# Mutations in a nanobody directed at a Sphaerochaeta nucleotidyltransferase subunit

The target was the substrate-binding subunit of an HI0074 family nucleotidyltransferase from Sphaerochaeta. The site lay on its helical surface, and the binder was a 114-residue nanobody.

Target sequence: MSRDIPWVNHLSHYALALSQLADAVVLAKQRSLSALEQQGMIHSFENTHELSWKLLRNYLKDQDIQKLYGPKDAVHAALAVGLIQEGKPWMDMIRDCGLIYDLEFTDEIVTRITGSYIHNFQKLLETFDGFRVK

Starting nanobody sequence: QVQLVESGGGLVQAGGSLRLSCAASGSNIKYYLVGWYRQAPGKQRELVAAILGSSYRSYADSVKGRFTLSRDNAKNTVYLQMNSLKPEDTAVYYCNVGNGKDYWGQGTQVTVSS

Modelled complex:
Amino acid sequence: MSRDIPWVNHLSHYALALSQLADAVVLAKQRSLSALEQQGMIHSFENTHELSWKLLRNYLKDQDIQKLYGPKDAVHAALAVGLIQEGKPWMDMIRDCGLIYDLEFTDEIVTRITGSYIHNFQKLLETFDGFRVK
Amino acid sequence: QVQLVESGGGLVQAGGSLRLSCAASGSNIKYYLVGWYRQAPGKQRELVAAILGSSYRSYADSVKGRFTLSRDNAKNTVYLQMNSLKPEDTAVYYCNVGNGKDYWGQGTQVTVSS
Repeated sequence: MSRDIPWVNHLSHYALALSQLADAVVLAKQRSLSALEQQGMIHSFENTHELSWKLLRNYLKDQDIQKLYGPKDAVHAALAVGLIQEGKPWMDMIRDCGLIYDLEFTDEIVTRITGSYIHNFQKLLETFDGFRVK
Repeated sequence: QVQLVESGGGLVQAGGSLRLSCAASGSNIKYYLVGWYRQAPGKQRELVAAILGSSYRSYADSVKGRFTLSRDNAKNTVYLQMNSLKPEDTAVYYCNVGNGKDYWGQGTQVTVSS
């Protein structure tokens, strides 16, 4: 039993953040969101995304992969080692995090969260949970 | 290539119970948001319940306290236990999973007689 795996704690925090994002996604699937609810979803998305790339970074550091200074570095390294299969959605998330304060883009970001990004976060959870139970 | 098969629908008297199943293949649905939707004739499809992971469960107000989600990971199957059924619950029930795109089953008919 491994007792000193730092990314396992990050996985727990990531799973909680994803659960909170799912609450907002489910609401969006039931009805149109108010402006306040859209901002709540975007906040949850930003938090989940931050935890996702920190999870990637901590796992990759444990694999002796260095120089991961931000989310773009984490995505490129994760692609190279096969932790994620497609880079485009992850790069799109980085772009959208830079646009969260521009209300012109709110509807598009909400649409991409509910229709695309939630699935990428769920796939990442499956991948890391598989590592933990091995 | 996710495939979903709903079952367990049928005809039941008001106040009765049914248990719907959504059996999945091609994806481990434990990790994905699984939704039960329903569509009555002439109405839009509506989300009635959703499950994710070990603890997340959400229910539409119209079914809270009457419908319960569960999952059997060994069978890769999500269940919707429907109690205290009302004629208003009559609909085709669909299972939905998102894994890169939305996947839908063919649906199972639930008819609640008054």

Two helical stretches of the target formed the site, one bearing Ala22, Asp23, Val26, Lys29 and Gln30, the other His119, Gln122, Leu125, Glu126 and Asp129. Of the nanobody's three binding loops, CDR2 lay against the first stretch, while CDR1 and CDR3 reached the second. Numbering is sequential along each chain and follows no antibody scheme. Every structure and effect on binding reported here came from computation, not experiment.

## Round 1: lysine 101 to asparagine

Mutating lysine 101 to asparagine made predicted binding weaker than in the starting design. Lys101, in CDR3, had no persistent contact with the target, and the variant could not be placed reliably, so the contacts left the loss unexplained.

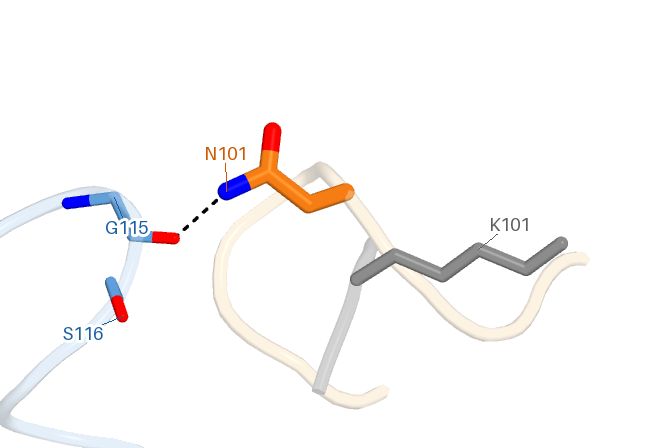
Lysine 101 (gray, the old side chain) to asparagine (orange, the new), with target Gly115 and Ser116 in blue. Here and below, any dashes link polar atoms that lie close in one sampled model; the text goes by what most predictions agree on, which may be fewer bonds.

## Round 2: alanine 50 to proline

Introducing proline in place of alanine 50 greatly decreased predicted affinity. This CDR2 alanine had only grazed target Val26, and the variant had no dependable binding geometry. Proline restricts the backbone and removes its amide hydrogen, which may have distorted the base of the loop.

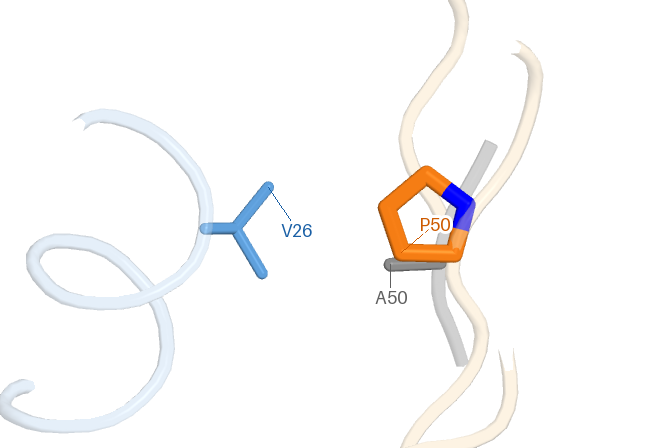
Alanine 50 to proline, with target Val26.

## Round 3: aspartate 102 to glycine

Against the running best, the aspartate 102 to glycine variant lost heavily on predicted affinity. Asp102, in CDR3, had made marginal contact with target Lys29, and the variant's placement was uncertain. Glycine may have removed a useful charge attraction or loosened the loop.

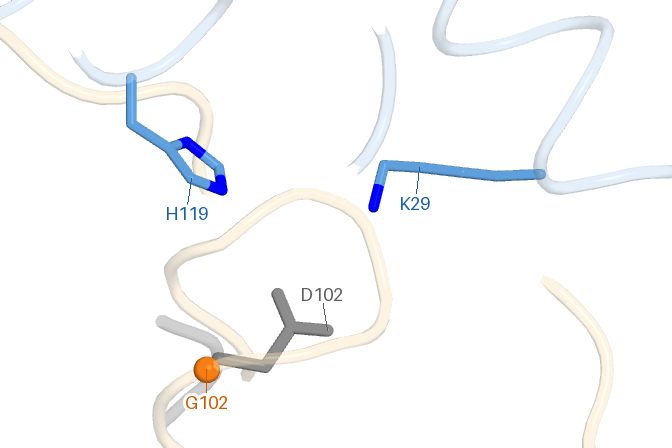
Aspartate 102 to glycine, with the variant overlaid on the earlier pose beside target Lys29 and His119.

## Round 4: tyrosine 56 to phenylalanine and serine 58 to tyrosine

With tyrosine 56 changed to phenylalanine and serine 58 to tyrosine, the complex was expected to be less stable. In CDR2, Tyr56 had rested against target Ala22, Asp23 and Val26 and hydrogen-bonded to Asp23, while binder Ser58 had brushed Val26. No reliable complex emerged, and either the lost hydroxyl at 56 or the added bulk at 58 could have been responsible.

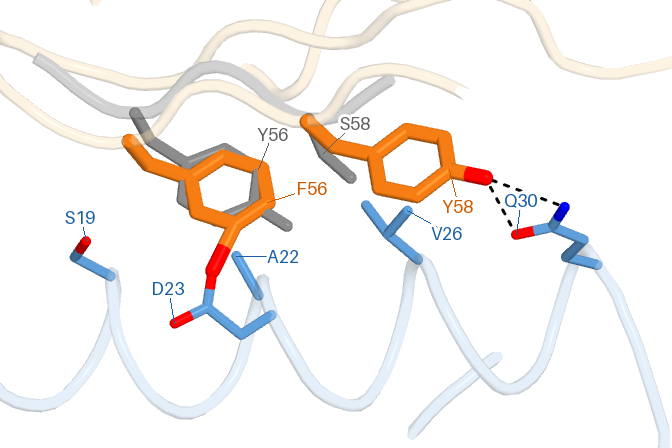
Tyrosine 56 to phenylalanine and serine 58 to tyrosine, with target Ser19, Ala22, Asp23, Val26 and Gln30.

## Round 5: alanine 50 to phenylalanine

Mutating alanine 50 to phenylalanine weakened predicted binding and left the binder's position unresolved. Together with the proline result, this suggested that the space beside target Val26 suited a small residue with an ordinary backbone. The starting design remained the running best.

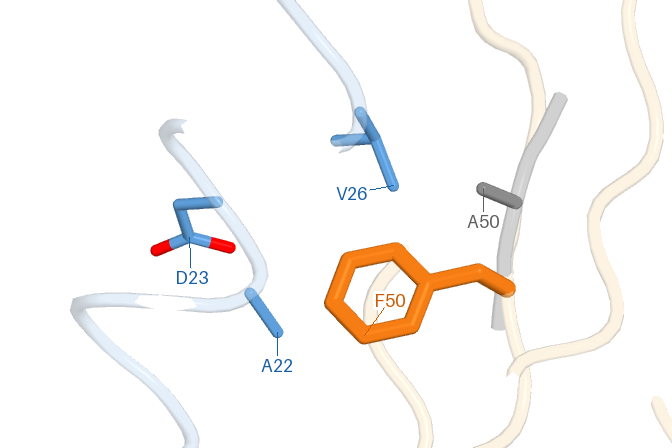
Alanine 50 to phenylalanine, with target Ala22, Asp23 and Val26.

## Round 6: glycine 98 to aspartate

Introducing aspartate in place of glycine 98 increased predicted affinity, and the mutation was carried forward. Gly98, in CDR3, had offered only a backbone hydrogen bond to target His119. Aspartate kept it, added packing and another hydrogen bond there, and formed a salt bridge with target Lys29, a natural partner for a carboxylate. Binder Leu33 also gained contact with Lys29 and a backbone hydrogen bond to target Gln122.

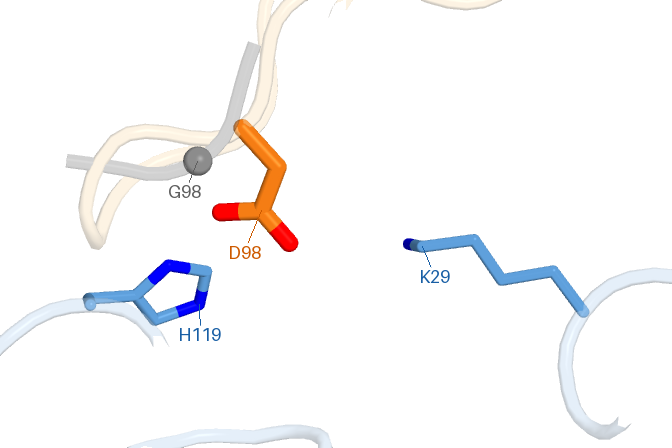
Glycine 98 to aspartate, with target Lys29 and His119.

## Round 7: tyrosine 56 to histidine

Against the running best, the tyrosine 56 to histidine variant roughly tied on predicted affinity and was not adopted. Tyrosine had covered target Ser19, Ala22, Asp23 and Val26, whereas the smaller ring touched only Asp23, without the hydrogen bond. The salt bridge from binder Lys30 to target Asp129 also disappeared. New packing may have compensated, as binder Leu47 met target Lys29 and binder Leu52 met target Ala22 and Val25.

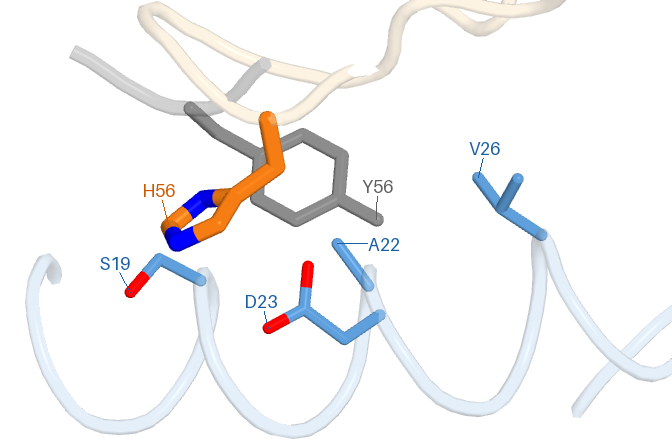
Tyrosine 56 to histidine, with target Ser19, Ala22, Asp23 and Val26.

## Round 8: aspartate 98 to threonine

With aspartate 98 changed to threonine, the modelled complex was less stable. Threonine made a hydrogen bond to target Lys29 in place of the salt bridge and gave up the contacts with target His119. Nothing was gained elsewhere, which probably accounted for the decline.

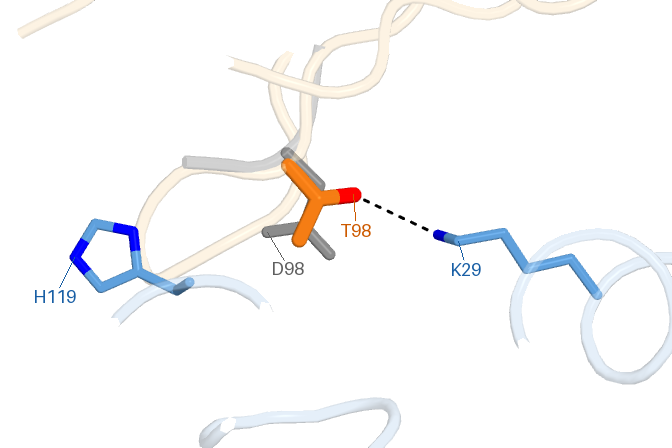
Aspartate 98 to threonine, with target Lys29 and His119.

## Round 9: aspartate 98 to leucine

Mutating aspartate 98 to leucine made predicted binding much stronger, and this variant became the running best. Leucine exchanged the contacts with target Lys29 and His119 for a backbone hydrogen bond to target Gln122. Its CDR3 neighbours took over the former partners: Asn99 and the Gly100 backbone hydrogen-bonded to His119, and Asp102 formed a salt bridge with Lys29, although binder Leu33 lost its contact there. Since leucine showed no packing of its own against the target, the benefit seemed to come from a rearranged loop.

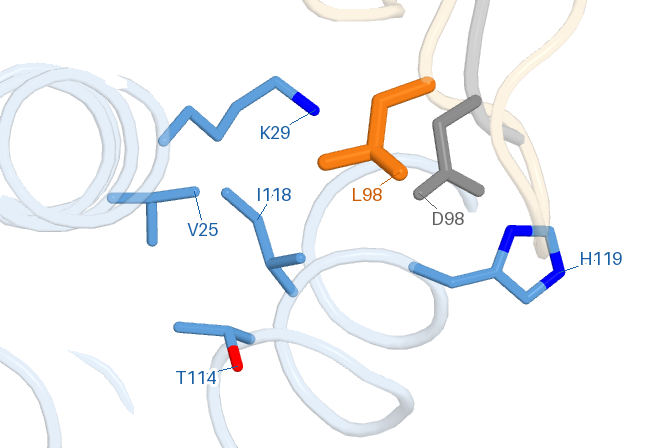
Aspartate 98 to leucine, with target Val25, Lys29, Thr114, Ile118 and His119.

## Round 10: tyrosine 56 to phenylalanine

Introducing the tyrosine 56 to phenylalanine mutation alone decreased predicted affinity. The ring still lay against target Ala22, Asp23 and Val26, but lost the hydrogen bond to Asp23 and contact with target Ser19. The hydroxyl, a good donor to a carboxylate, therefore appeared to matter for a ring in this position.

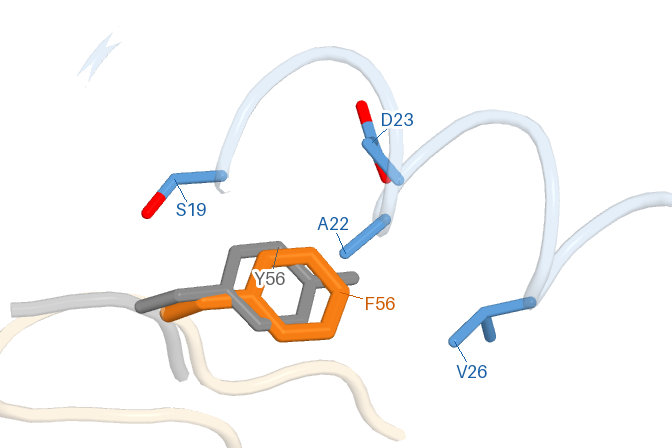
Tyrosine 56 to phenylalanine, with target Ser19, Ala22, Asp23 and Val26.

## Round 11: asparagine 99 to threonine

Against the running best, the asparagine 99 to threonine variant lost by a wide margin on predicted affinity. The hydrogen bond to target His119 gave way to one with Gln122 and to packing on Ile118. Elsewhere, binder Tyr56 left target Ser19 and Ala22, and framework Leu47 left target Val26. The branched side chain may have shifted the whole binder, at a cost that new contacts from its Asn28 and Leu33 did not repay.

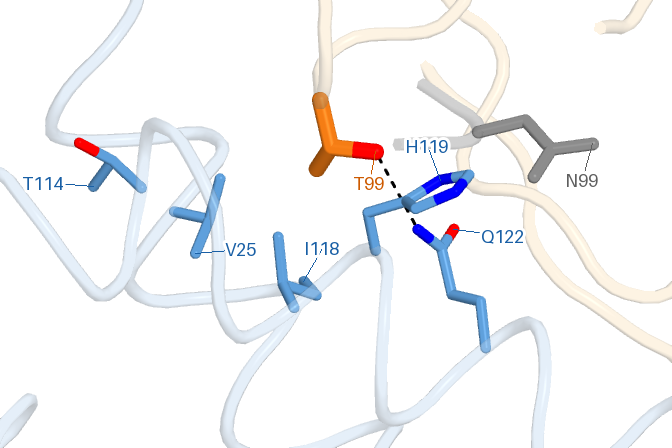
Asparagine 99 to threonine, with the old binder overlaid on the new pose beside target Ile118, His119 and Gln122.

## Round 12: leucine 52 to serine

With leucine 52 changed to serine, the complex was expected to be far less stable. Leu52, in CDR2, had only skimmed target Leu18, Ala22 and Gln122, whereas serine packed against Ala22 and hydrogen-bonded to target Asp23. However, binder Lys30 lost its salt bridge to target Asp129, and binder Leu33 moved from target Val26 and Gln122 to Val25 and Lys29. The local gain apparently came with a poorer overall fit.

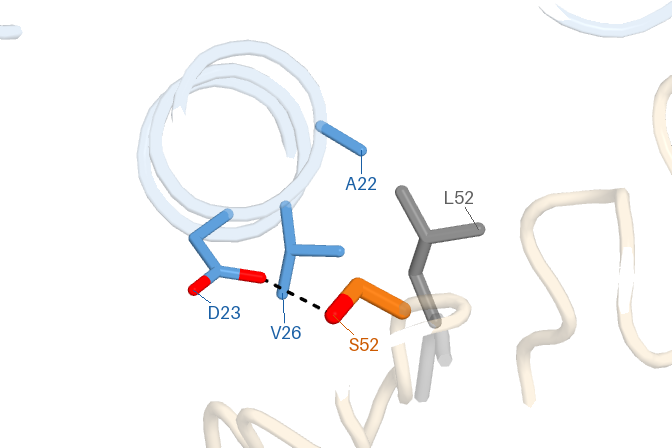
Leucine 52 to serine, with the old binder overlaid on the new pose beside target Ala22, Asp23 and Val26.

## Round 13: leucine 52 to tyrosine

Mutating leucine 52 to tyrosine made predicted binding much weaker. No trustworthy arrangement was obtained, but the aromatic ring may have been too large for the space leucine had occupied near target Leu18 and Ala22.

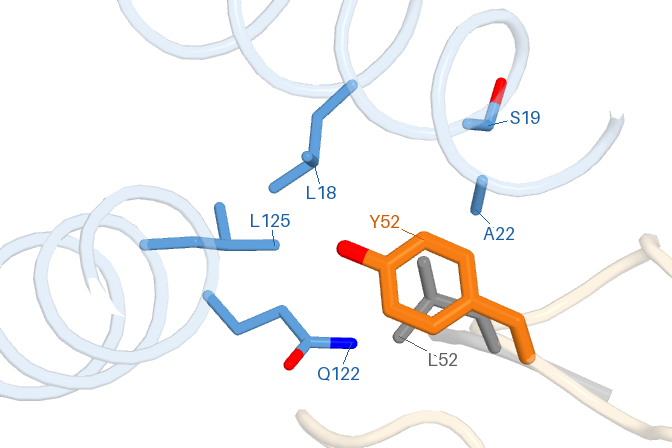
Leucine 52 to tyrosine, with target Leu18, Ser19, Ala22, Gln122 and Leu125.

## Round 14: serine 54 to aspartate and lysine 101 to aspartate

Introducing aspartate at both serine 54 and lysine 101 increased predicted affinity, and the pair was carried forward. Neither position, in CDR2 and CDR3 respectively, held a lasting target contact before or after. Binder Leu52 nevertheless settled against target Leu18, and binder Ser55 gained a hydrogen bond to target Ser19. The effect was presumably indirect, through loop shape or overall charge, and could not be assigned to either mutation.

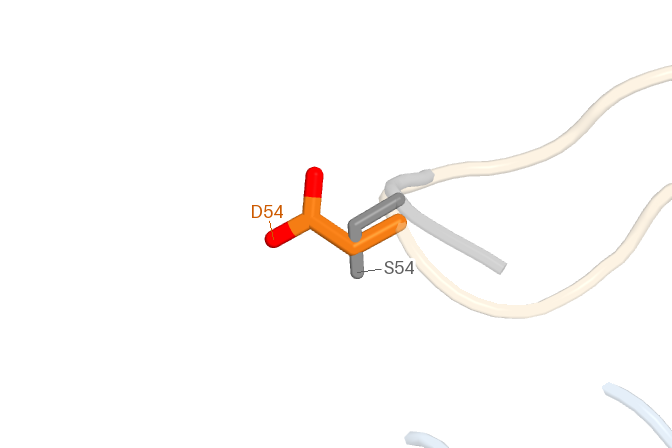
Serine 54 to aspartate, with no target residue near enough to be drawn.

## Round 15: tyrosine 31 to asparagine and tyrosine 56 to serine

Against the running best, the variant combining tyrosine 31 to asparagine with tyrosine 56 to serine lost heavily on predicted affinity. Tyr31, in CDR1, had lain across target Leu125, Glu126 and Asp129 and hydrogen-bonded to Asp129, much as binder Tyr56 had engaged target Asp23. The variant could not be positioned with confidence. Removing both rings probably stripped packing from both helices, though their shares could not be separated.

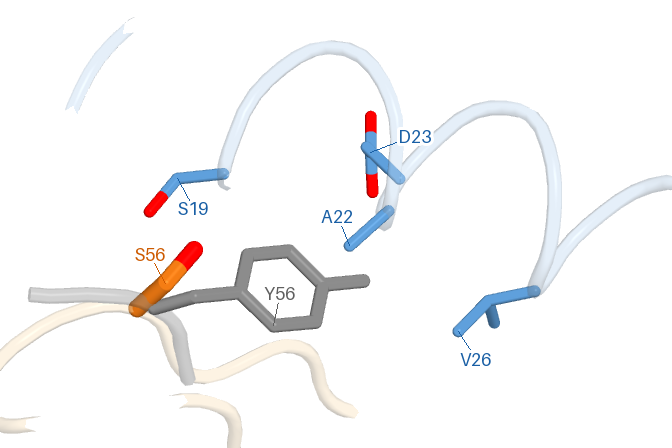
Tyrosine 56 to serine, with the variant overlaid on the earlier pose beside target Ser19, Ala22, Asp23 and Val26.

## Round 16: leucine 52 to valine

With leucine 52 changed to valine, the modelled complex was far less stable and its geometry uncertain. Valine is hydrophobic but shorter, and may not have reached target Leu18. Alongside serine and tyrosine, it suggested that this position depended on leucine's particular size and shape.

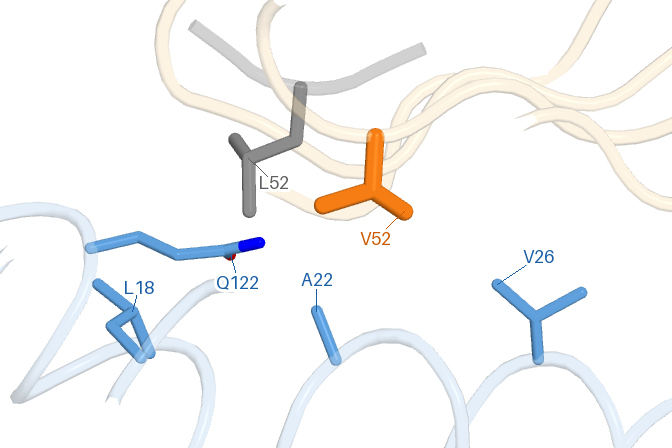
Leucine 52 to valine, with target Leu18, Ala22, Val26 and Gln122.

## The resulting design and the preferences of the target

The best design overall came from round 14. It carried serine 54 to aspartate, glycine 98 to leucine and lysine 101 to aspartate, and was predicted to bind far better than the starting nanobody, through a confidently modelled interface.

Final sequence: QVQLVESGGGLVQAGGSLRLSCAASGSNIKYYLVGWYRQAPGKQRELVAAILGDSYRSYADSVKGRFTLSRDNAKNTVYLQMNSLKPEDTAVYYCNVLNGDDYWGQGTQVTVSS

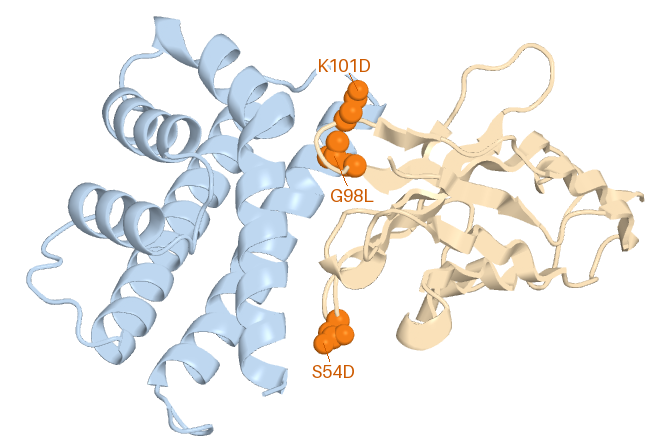
The whole final complex, with the target pale blue, the binder pale orange and the side chains that differ from the start as orange spheres.

The predictions favored a binder that spanned both helices with tyrosines, each supplying a ring for packing and a hydrogen bond to an acidic residue. Binder Tyr31, Tyr32 and Tyr56 paired in this way with target Asp129, Glu126 and Asp23, respectively. Leucines at binder positions 33, 47 and 52 covered the hydrophobic target residues Val26 and Leu18, while binder Lys30 and Asp102 supplied opposite charges for target Asp129 and Lys29. In CDR3, the preferred arrangement had leucine at 98, with Asn99 and the Gly100 backbone engaging target His119. Aspartates at 54 and 101 were favored as a pair.

The predictions argued against proline or a bulky ring at binder position 50, phenylalanine at 56, threonine at 98 or 99, asparagine at 101, glycine at 102, and every replacement tried for Leu52. They also disfavored removing the rings at 31 and 56 together, and showed that a new local contact could accompany a poorer interface overall.